# Fitting a minibinder to a mixed surface on Methanococcus voltae superoxide dismutase

The site on this target, superoxide dismutase from Methanococcus voltae, mixes aromatic and aliphatic side chains with amides and acids. A binder has to cover the greasy parts without stranding polar groups away from water. Here a 90-residue minibinder meets that problem one replacement at a time, each compared with the parent sequence, the best design so far. All structures and binding outcomes below are computed, not measured.

Target sequence: MKILAVGKDIKPMDFETNPEKMQKTLNDEFIHFWEGYKSDFVREFYFRMDNKGAVLILEADSVEEAELEINKLPLVKEGYIEFELIPLGYFKPFENLIPKE

Starting binder: MSLLERVKEAFDEFVESGGEDEEKLEEAIYELLKENPPSSQLYYVSFMIAGWVEGAPGLSEEEKLKVQIKANVLASRAERRADEVIAANQ

Backbone model:
Amino acid sequence: MKILAVGKDIKPMDFETNPEKMQKTLNDEFIHFWEGYKSDFVREFYFRMDNKGAVLILEADSVEEAELEINKLPLVKEGYIEFELIPLGYFKPFENLIPKE
Amino acid sequence: MSLLERVKEAFDEFVESGGEDEEKLEEAIYELLKENPPSSQLYYVSFMIAGWVEGAPGLSEEEKLKVQIKANVLASRAERRADEVIAANQ
């Protein structure tokens, strides 16, 4: 199923306290994100024009499965960003016009 | 030249200077983030820096990490400055 993930920045990244740790967290985020893109878990990605976060189109078996994968992202785990997950479906009136096979 | 191309140019100069030419890089990122383009997020800028560092010739892995960290510190400062200006224009 397709799931809309609406990102929201929660707190700014902290390159002042421990810049090496912040950079490692960010590099691990890049790795997890790219693996998700290559595996077709992340189908599409965009950045919001209002500068409030990323938007993803996810592919997963359920919202619960997508939530588990999203929560593995280091920036989500550390509370820098959040995603609201919204399951997407077909427009039922058009779907009902399709002949059954 | 696009704002993104200016950031790339300033980044290349920053690397060539051994990380000494900080002002040009910070200012270029600030101008990019101050404008209302899709690239206004620190996350997106951090992706570009990671790719550009990986492509930079003549750096050891340790040097790449140091350059990446320093560039992201500059990007973080530039983002704070851009956010203040954007908020002031409300």

The binder's third helix lies against target Met13, Leu26, Phe30, Phe47 and Leu75. Its fourth helix runs past target Phe15, Glu16, Pro19, Glu20, Gln23 and Asn27.

## Round 1: S39A

Binder Ser39, in the loop before helix 3, has no persistent target contact. The takeaway for S39A is that predicted binding holds steady. Ala39 rests against target Asp9 and Lys52 and forms a backbone-to-backbone hydrogen bond with Asn51, but these contacts apparently add little. Serine stays.

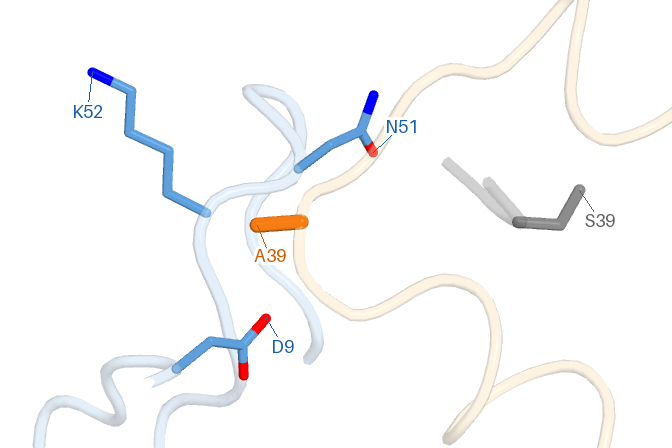
S39A near target Asp9, Asn51 and Lys52, with the old binder laid onto the new pose; the old side chain is gray, the new one orange and target residues blue. Each close-up shows one of several predicted models, with close polar atoms joined by dashes; the description keeps to bonds found in a majority of the models.

## Round 2: I69S

Binder Ile69, on helix 4, packs against target Pro19, Glu20 and Gln23. I69S weakens predicted binding. The variant cannot be placed with confidence, but a small hydroxyl side chain probably fails to cover the proline ring and neighboring methylenes. Isoleucine stays.

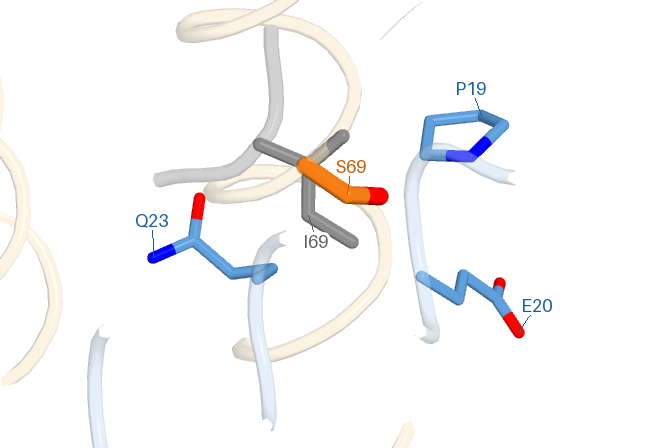
I69S beside target Pro19, Glu20 and Gln23.

## Round 3: S40Q

Binder loop residue Ser40 only grazes target Asn51. Variant S40Q behaves in the model as the parent's equal. Its pose is uncertain, so I cannot say what the longer amide touches, and it is not kept.

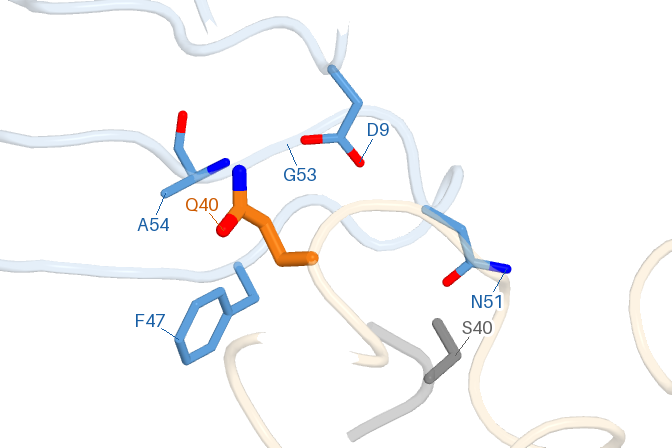
S40Q laid onto the earlier design's pose, near target Phe47, Asn51 and Gly53.

## Round 4: Q68I

Binder Gln68, on helix 4, leans on target Gln23 and hydrogen-bonds to Asn27. In the calculations, Q68I appears to compromise binding. No reliable pose emerges, though isoleucine cannot make that side-chain hydrogen bond, a plausible cost. The parent is unchanged.

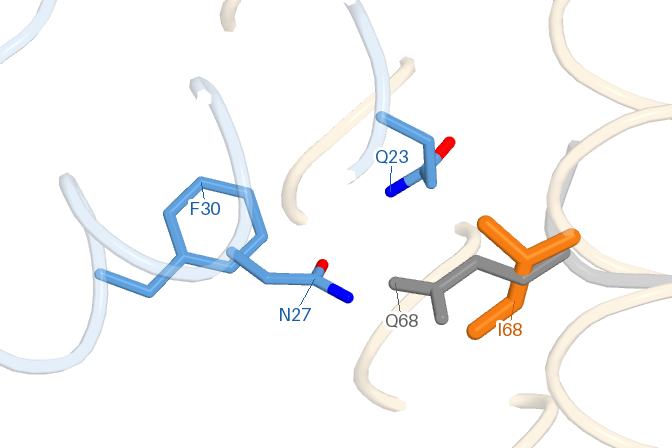
Q68I with target Gln23, Asn27 and Phe30.

## Round 5: L65F

Binder Leu65, also on helix 4, brushes target Gln23 and Asn27. With L65F, predicted binding stays level. The ring lies against target Glu20 and Gln23, and binder Pro37 gains a backbone hydrogen bond to target Asn51. These polar neighbors may offer an aromatic ring little to bury. Leucine stays.

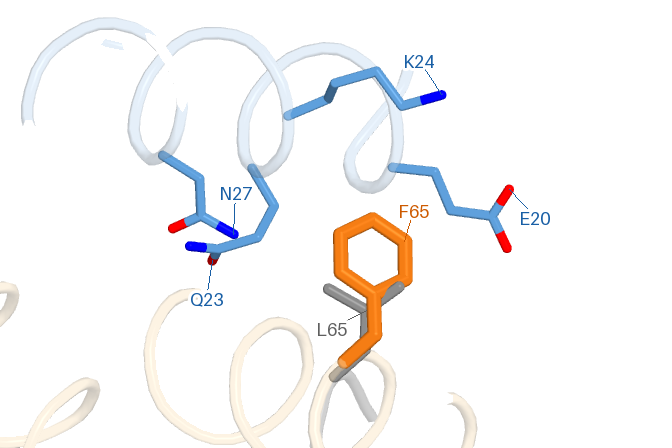
L65F among target Glu20, Gln23, Lys24 and Asn27.

## Round 6: Q68R

This replacement puts a long cation in place of binder Gln68, the partner of target Gln23 and Asn27. The computed takeaway for Q68R is that binding deteriorates. The pose is again unresolved. Arginine can donate hydrogen bonds, so the likely requirement is more particular: a neutral amide of the right reach. Glutamine stays.

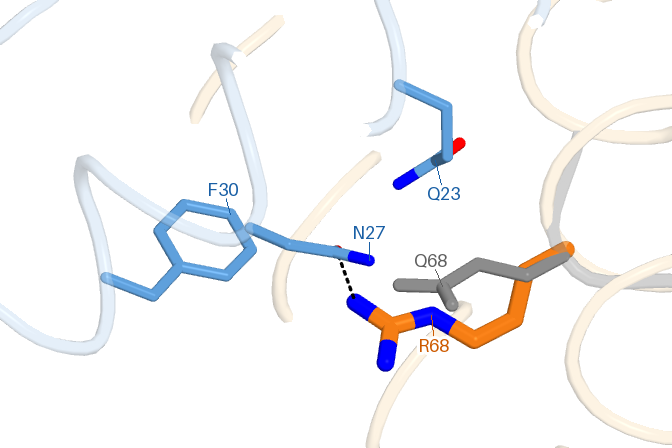
Q68R with target Gln23, Asn27 and Phe30.

## Round 7: F47L

Binder Phe47, on helix 3, packs against target Phe30. F47L improves predicted binding by a large margin. Leu47 keeps that contact, while binder Leu42 gains one with target Phe15 and the binder's Pro37 backbone hydrogen-bonds to target Asn51.

My reading is that leucine covers Phe30 with less bulk and lets the helix seat better. The Pro37 bond is unlikely to be the whole explanation, since it also appears with L65F. F47L joins the parent sequence.

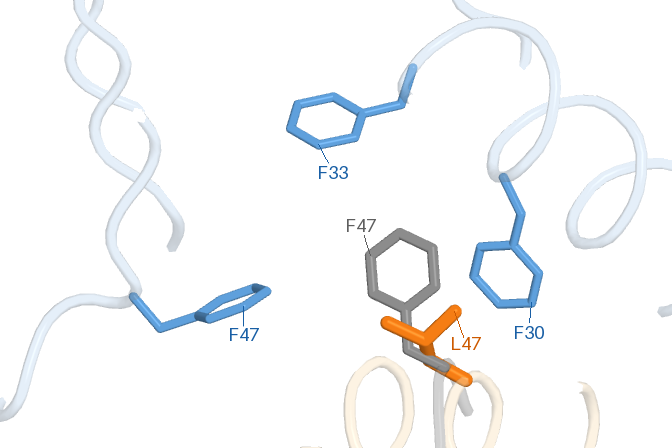
Binder replacement F47L with target Phe30, Phe33 and Phe47.

## Round 8: Q68S

In the new parent, binder Gln68 still contacts target Gln23 and Asn27. Variant Q68S behaves as a severely compromised binder in the model. There is no trustworthy pose, but serine is probably too short either to pack on Gln23 or to reach Asn27. Glutamine is retained.

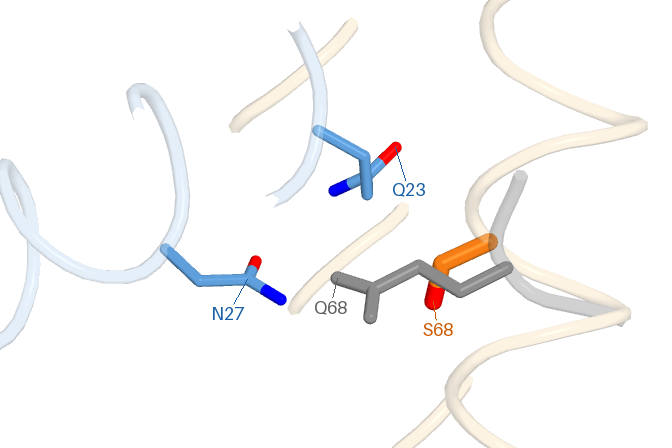
Q68S beside target Gln23 and Asn27.

## Round 9: V73W

Binder Val73, on helix 4, now only skims target Phe15 and Pro19. By prediction, V73W appears to compromise binding. Tryptophan packs against target Phe15 and Glu16 and hydrogen-bonds to the latter, but binder Tyr43 loses contact with target Phe47. The indole may gain its local contacts by disturbing the wider fit. Valine stays.

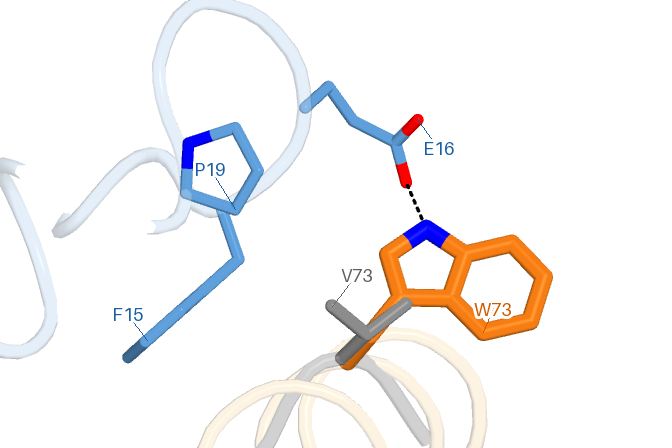
V73W with target Phe15, Glu16 and Pro19.

## Round 10: L4E

Binder Leu4, on helix 1, makes no lasting contact with the target. Given L4E, predicted binding rises. Glu4 does not engage the target either. Elsewhere, binder Ser39 picks up target Asn51 and binder Ile69 loses target Pro19.

These shifts do not explain the gain. An acid near a helix's N-terminus can suit the helix dipole, so an effect on the binder's own fold is possible. L4E is carried forward.

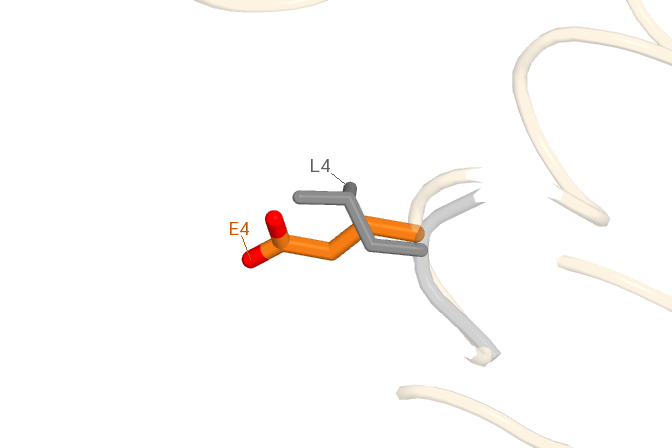
L4E, with no target residue close enough to be drawn.

## Round 11: L47I

Binder Leu47 sits against target Phe30, and this replacement swaps it for an isomer. The takeaway for L47I is that modelled binding deteriorates. Ile47 still touches Phe30, and binder Ile69 regains target Pro19. Shape is the likely issue: branching at the beta carbon puts bulk near the backbone and suits a helix less well. Leucine stays.

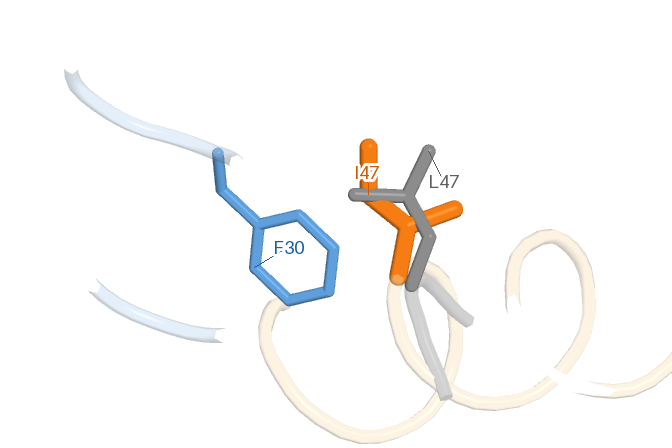
L47I against target Phe30.

## Round 12: P38D

Binder Pro38, in the loop before helix 3, lightly touches target Asn51. P38D weakens predicted binding. Aspartate packs more closely on Asn51, so the contacts alone do not account for the loss. Proline may be valuable for holding the loop in shape, and it remains.

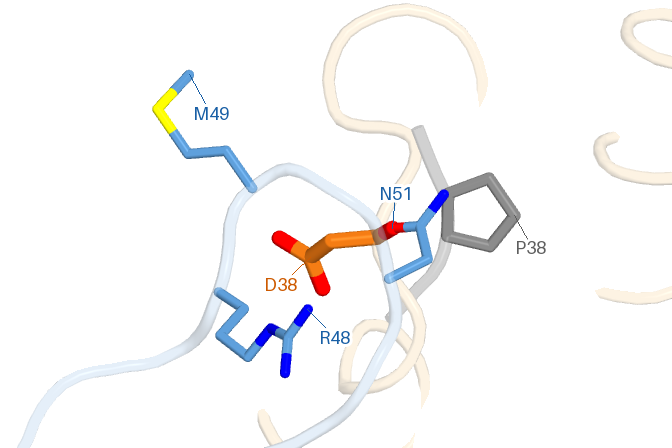
P38D near target Arg48, Met49 and Asn51, with the old binder laid onto the new pose.

## Round 13: L47T

Here threonine replaces binder Leu47, the side chain facing target Phe30. Variant L47T behaves as a much poorer binder in the model. Thr47 still reaches Phe30, and binder Tyr43 and Ile69 gain contacts with target Leu26 and Pro19, respectively. Threonine shares isoleucine's beta branch but is also smaller and polar, which probably explains the steeper loss beside an aromatic ring. Leucine is retained.

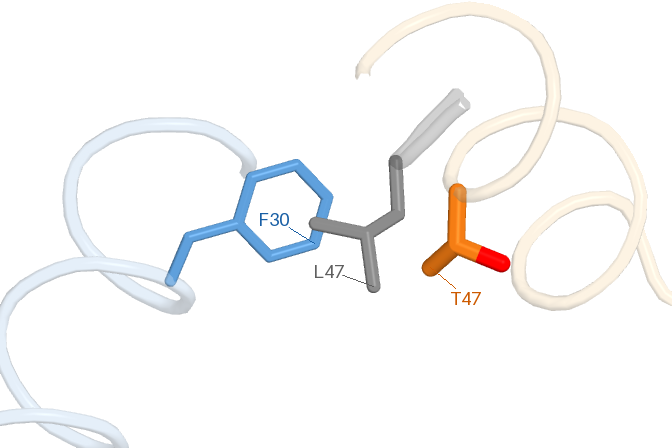
L47T against target Phe30.

## Round 14: L42E

Binder Leu42, on helix 3, packs against target Met13 and Phe15. According to the calculations, L42E appears to boost binding. Glu42 lies against target Pro12 and Met13, giving up Phe15. Binder Ile69 recovers target Pro19, while binder Ser39 lets go of target Asn51.

No salt bridge appears, so the reason is uncertain. Glutamate's methylenes may supply enough packing along this target loop while its carboxylate stays in water. L42E enters the parent sequence.

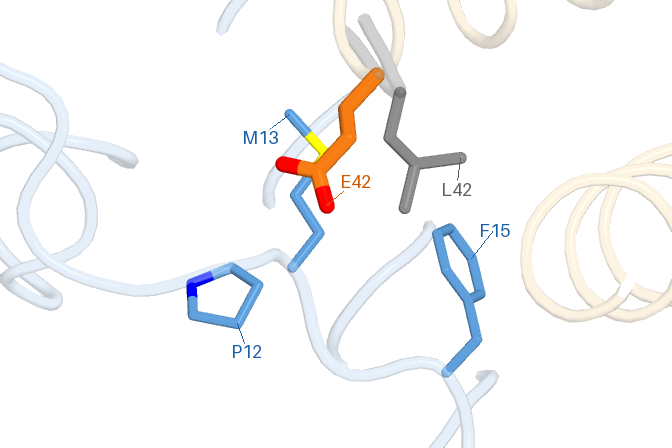
L42E with target Pro12, Met13 and Phe15.

## Round 15: V73W

This replacement returns in a parent that now has Glu4 and Glu42, with binder Val73 still just grazing target Phe15 and Pro19. Given V73W, predicted binding drops sharply. Tryptophan packs against and hydrogen-bonds to target Glu16, but binder Glu42 loses target Pro12. In both backgrounds a helix 3 contact disappears, suggesting that the indole is too bulky for both helices to seat well. Valine stays.

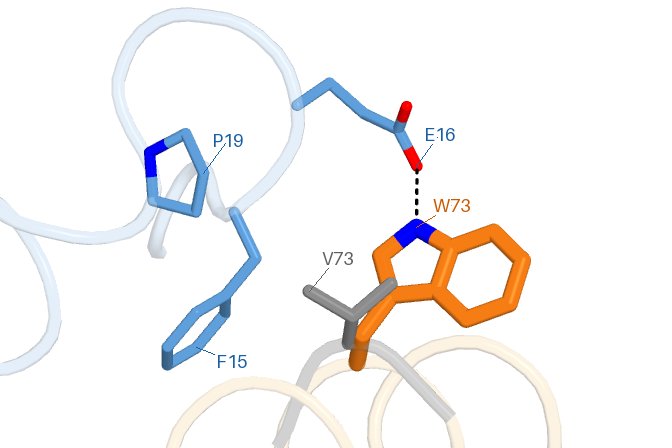
V73W in the later parent, with target Phe15, Glu16 and Pro19.

## Round 16: L33I

Binder Leu33, on helix 2, has no consistent target contact. The takeaway for L33I is that computed binding holds steady. Ile33 also stays clear of the target, as might be expected for a conservative change away from the interface. Binder Ser39 gains a hydrogen bond to the target's Arg48 backbone without evident benefit, and the replacement is not kept.

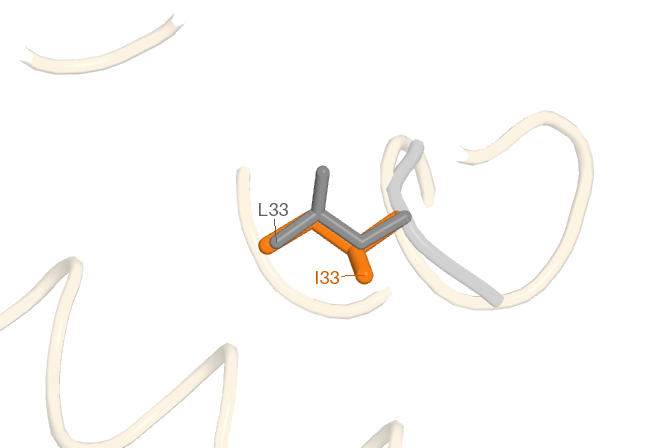
L33I, with no target residue near enough to be drawn.

## The resulting design: L4E/L42E/F47L

The best design carries L4E/L42E/F47L. It is predicted to bind far better than the starting sequence, and its interface is modelled with confidence.

Final binder: MSLEERVKEAFDEFVESGGEDEEKLEEAIYELLKENPPSSQEYYVSLMIAGWVEGAPGLSEEEKLKVQIKANVLASRAERRADEVIAANQ

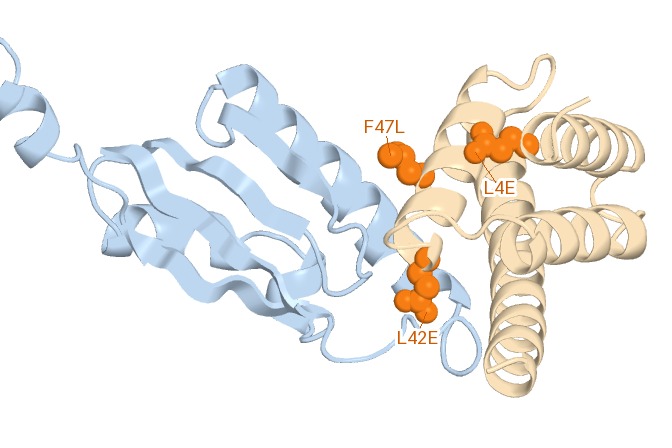
The whole final complex, with the target pale blue, the binder pale orange and side chains that differ from the start as orange spheres.

## What this target wants from a binder

The predictions favor a well-fitted hydrophobic surface over target Phe30, supplied by binder Tyr43, Leu47 and Ala50, with the tyrosine also reaching target Phe47 and Leu75. At binder position 47, leucine is preferred to the larger phenylalanine and to beta-branched isoleucine or, especially, threonine.

Along helix 4, they favor glutamine at 68 for target Gln23 and Asn27, and isoleucine over serine at 69 for target Pro19, Glu20 and Gln23. Binder Asn72 hydrogen-bonds to target Gln23, Asn72 and Ser76 cover target Phe15, and binder Arg80 forms a salt bridge with target Glu16. Those three residues, like Tyr43 and Ala50, are never varied, so their importance is inferred from structure alone.

Glutamate is favored over leucine at binder position 42, beside target Pro12 and Met13, and at position 4, away from the interface. Binder Ser40 anchors the loop against target Phe47 and Asn51 in the final model, though glutamine there is predicted to be neutral.

The models argue against isoleucine, arginine or serine at 68, tryptophan at 73, and trading Pro38 for aspartate. They also caution against chasing extra contacts: several replacements here add them while predicted binding stays level or falls.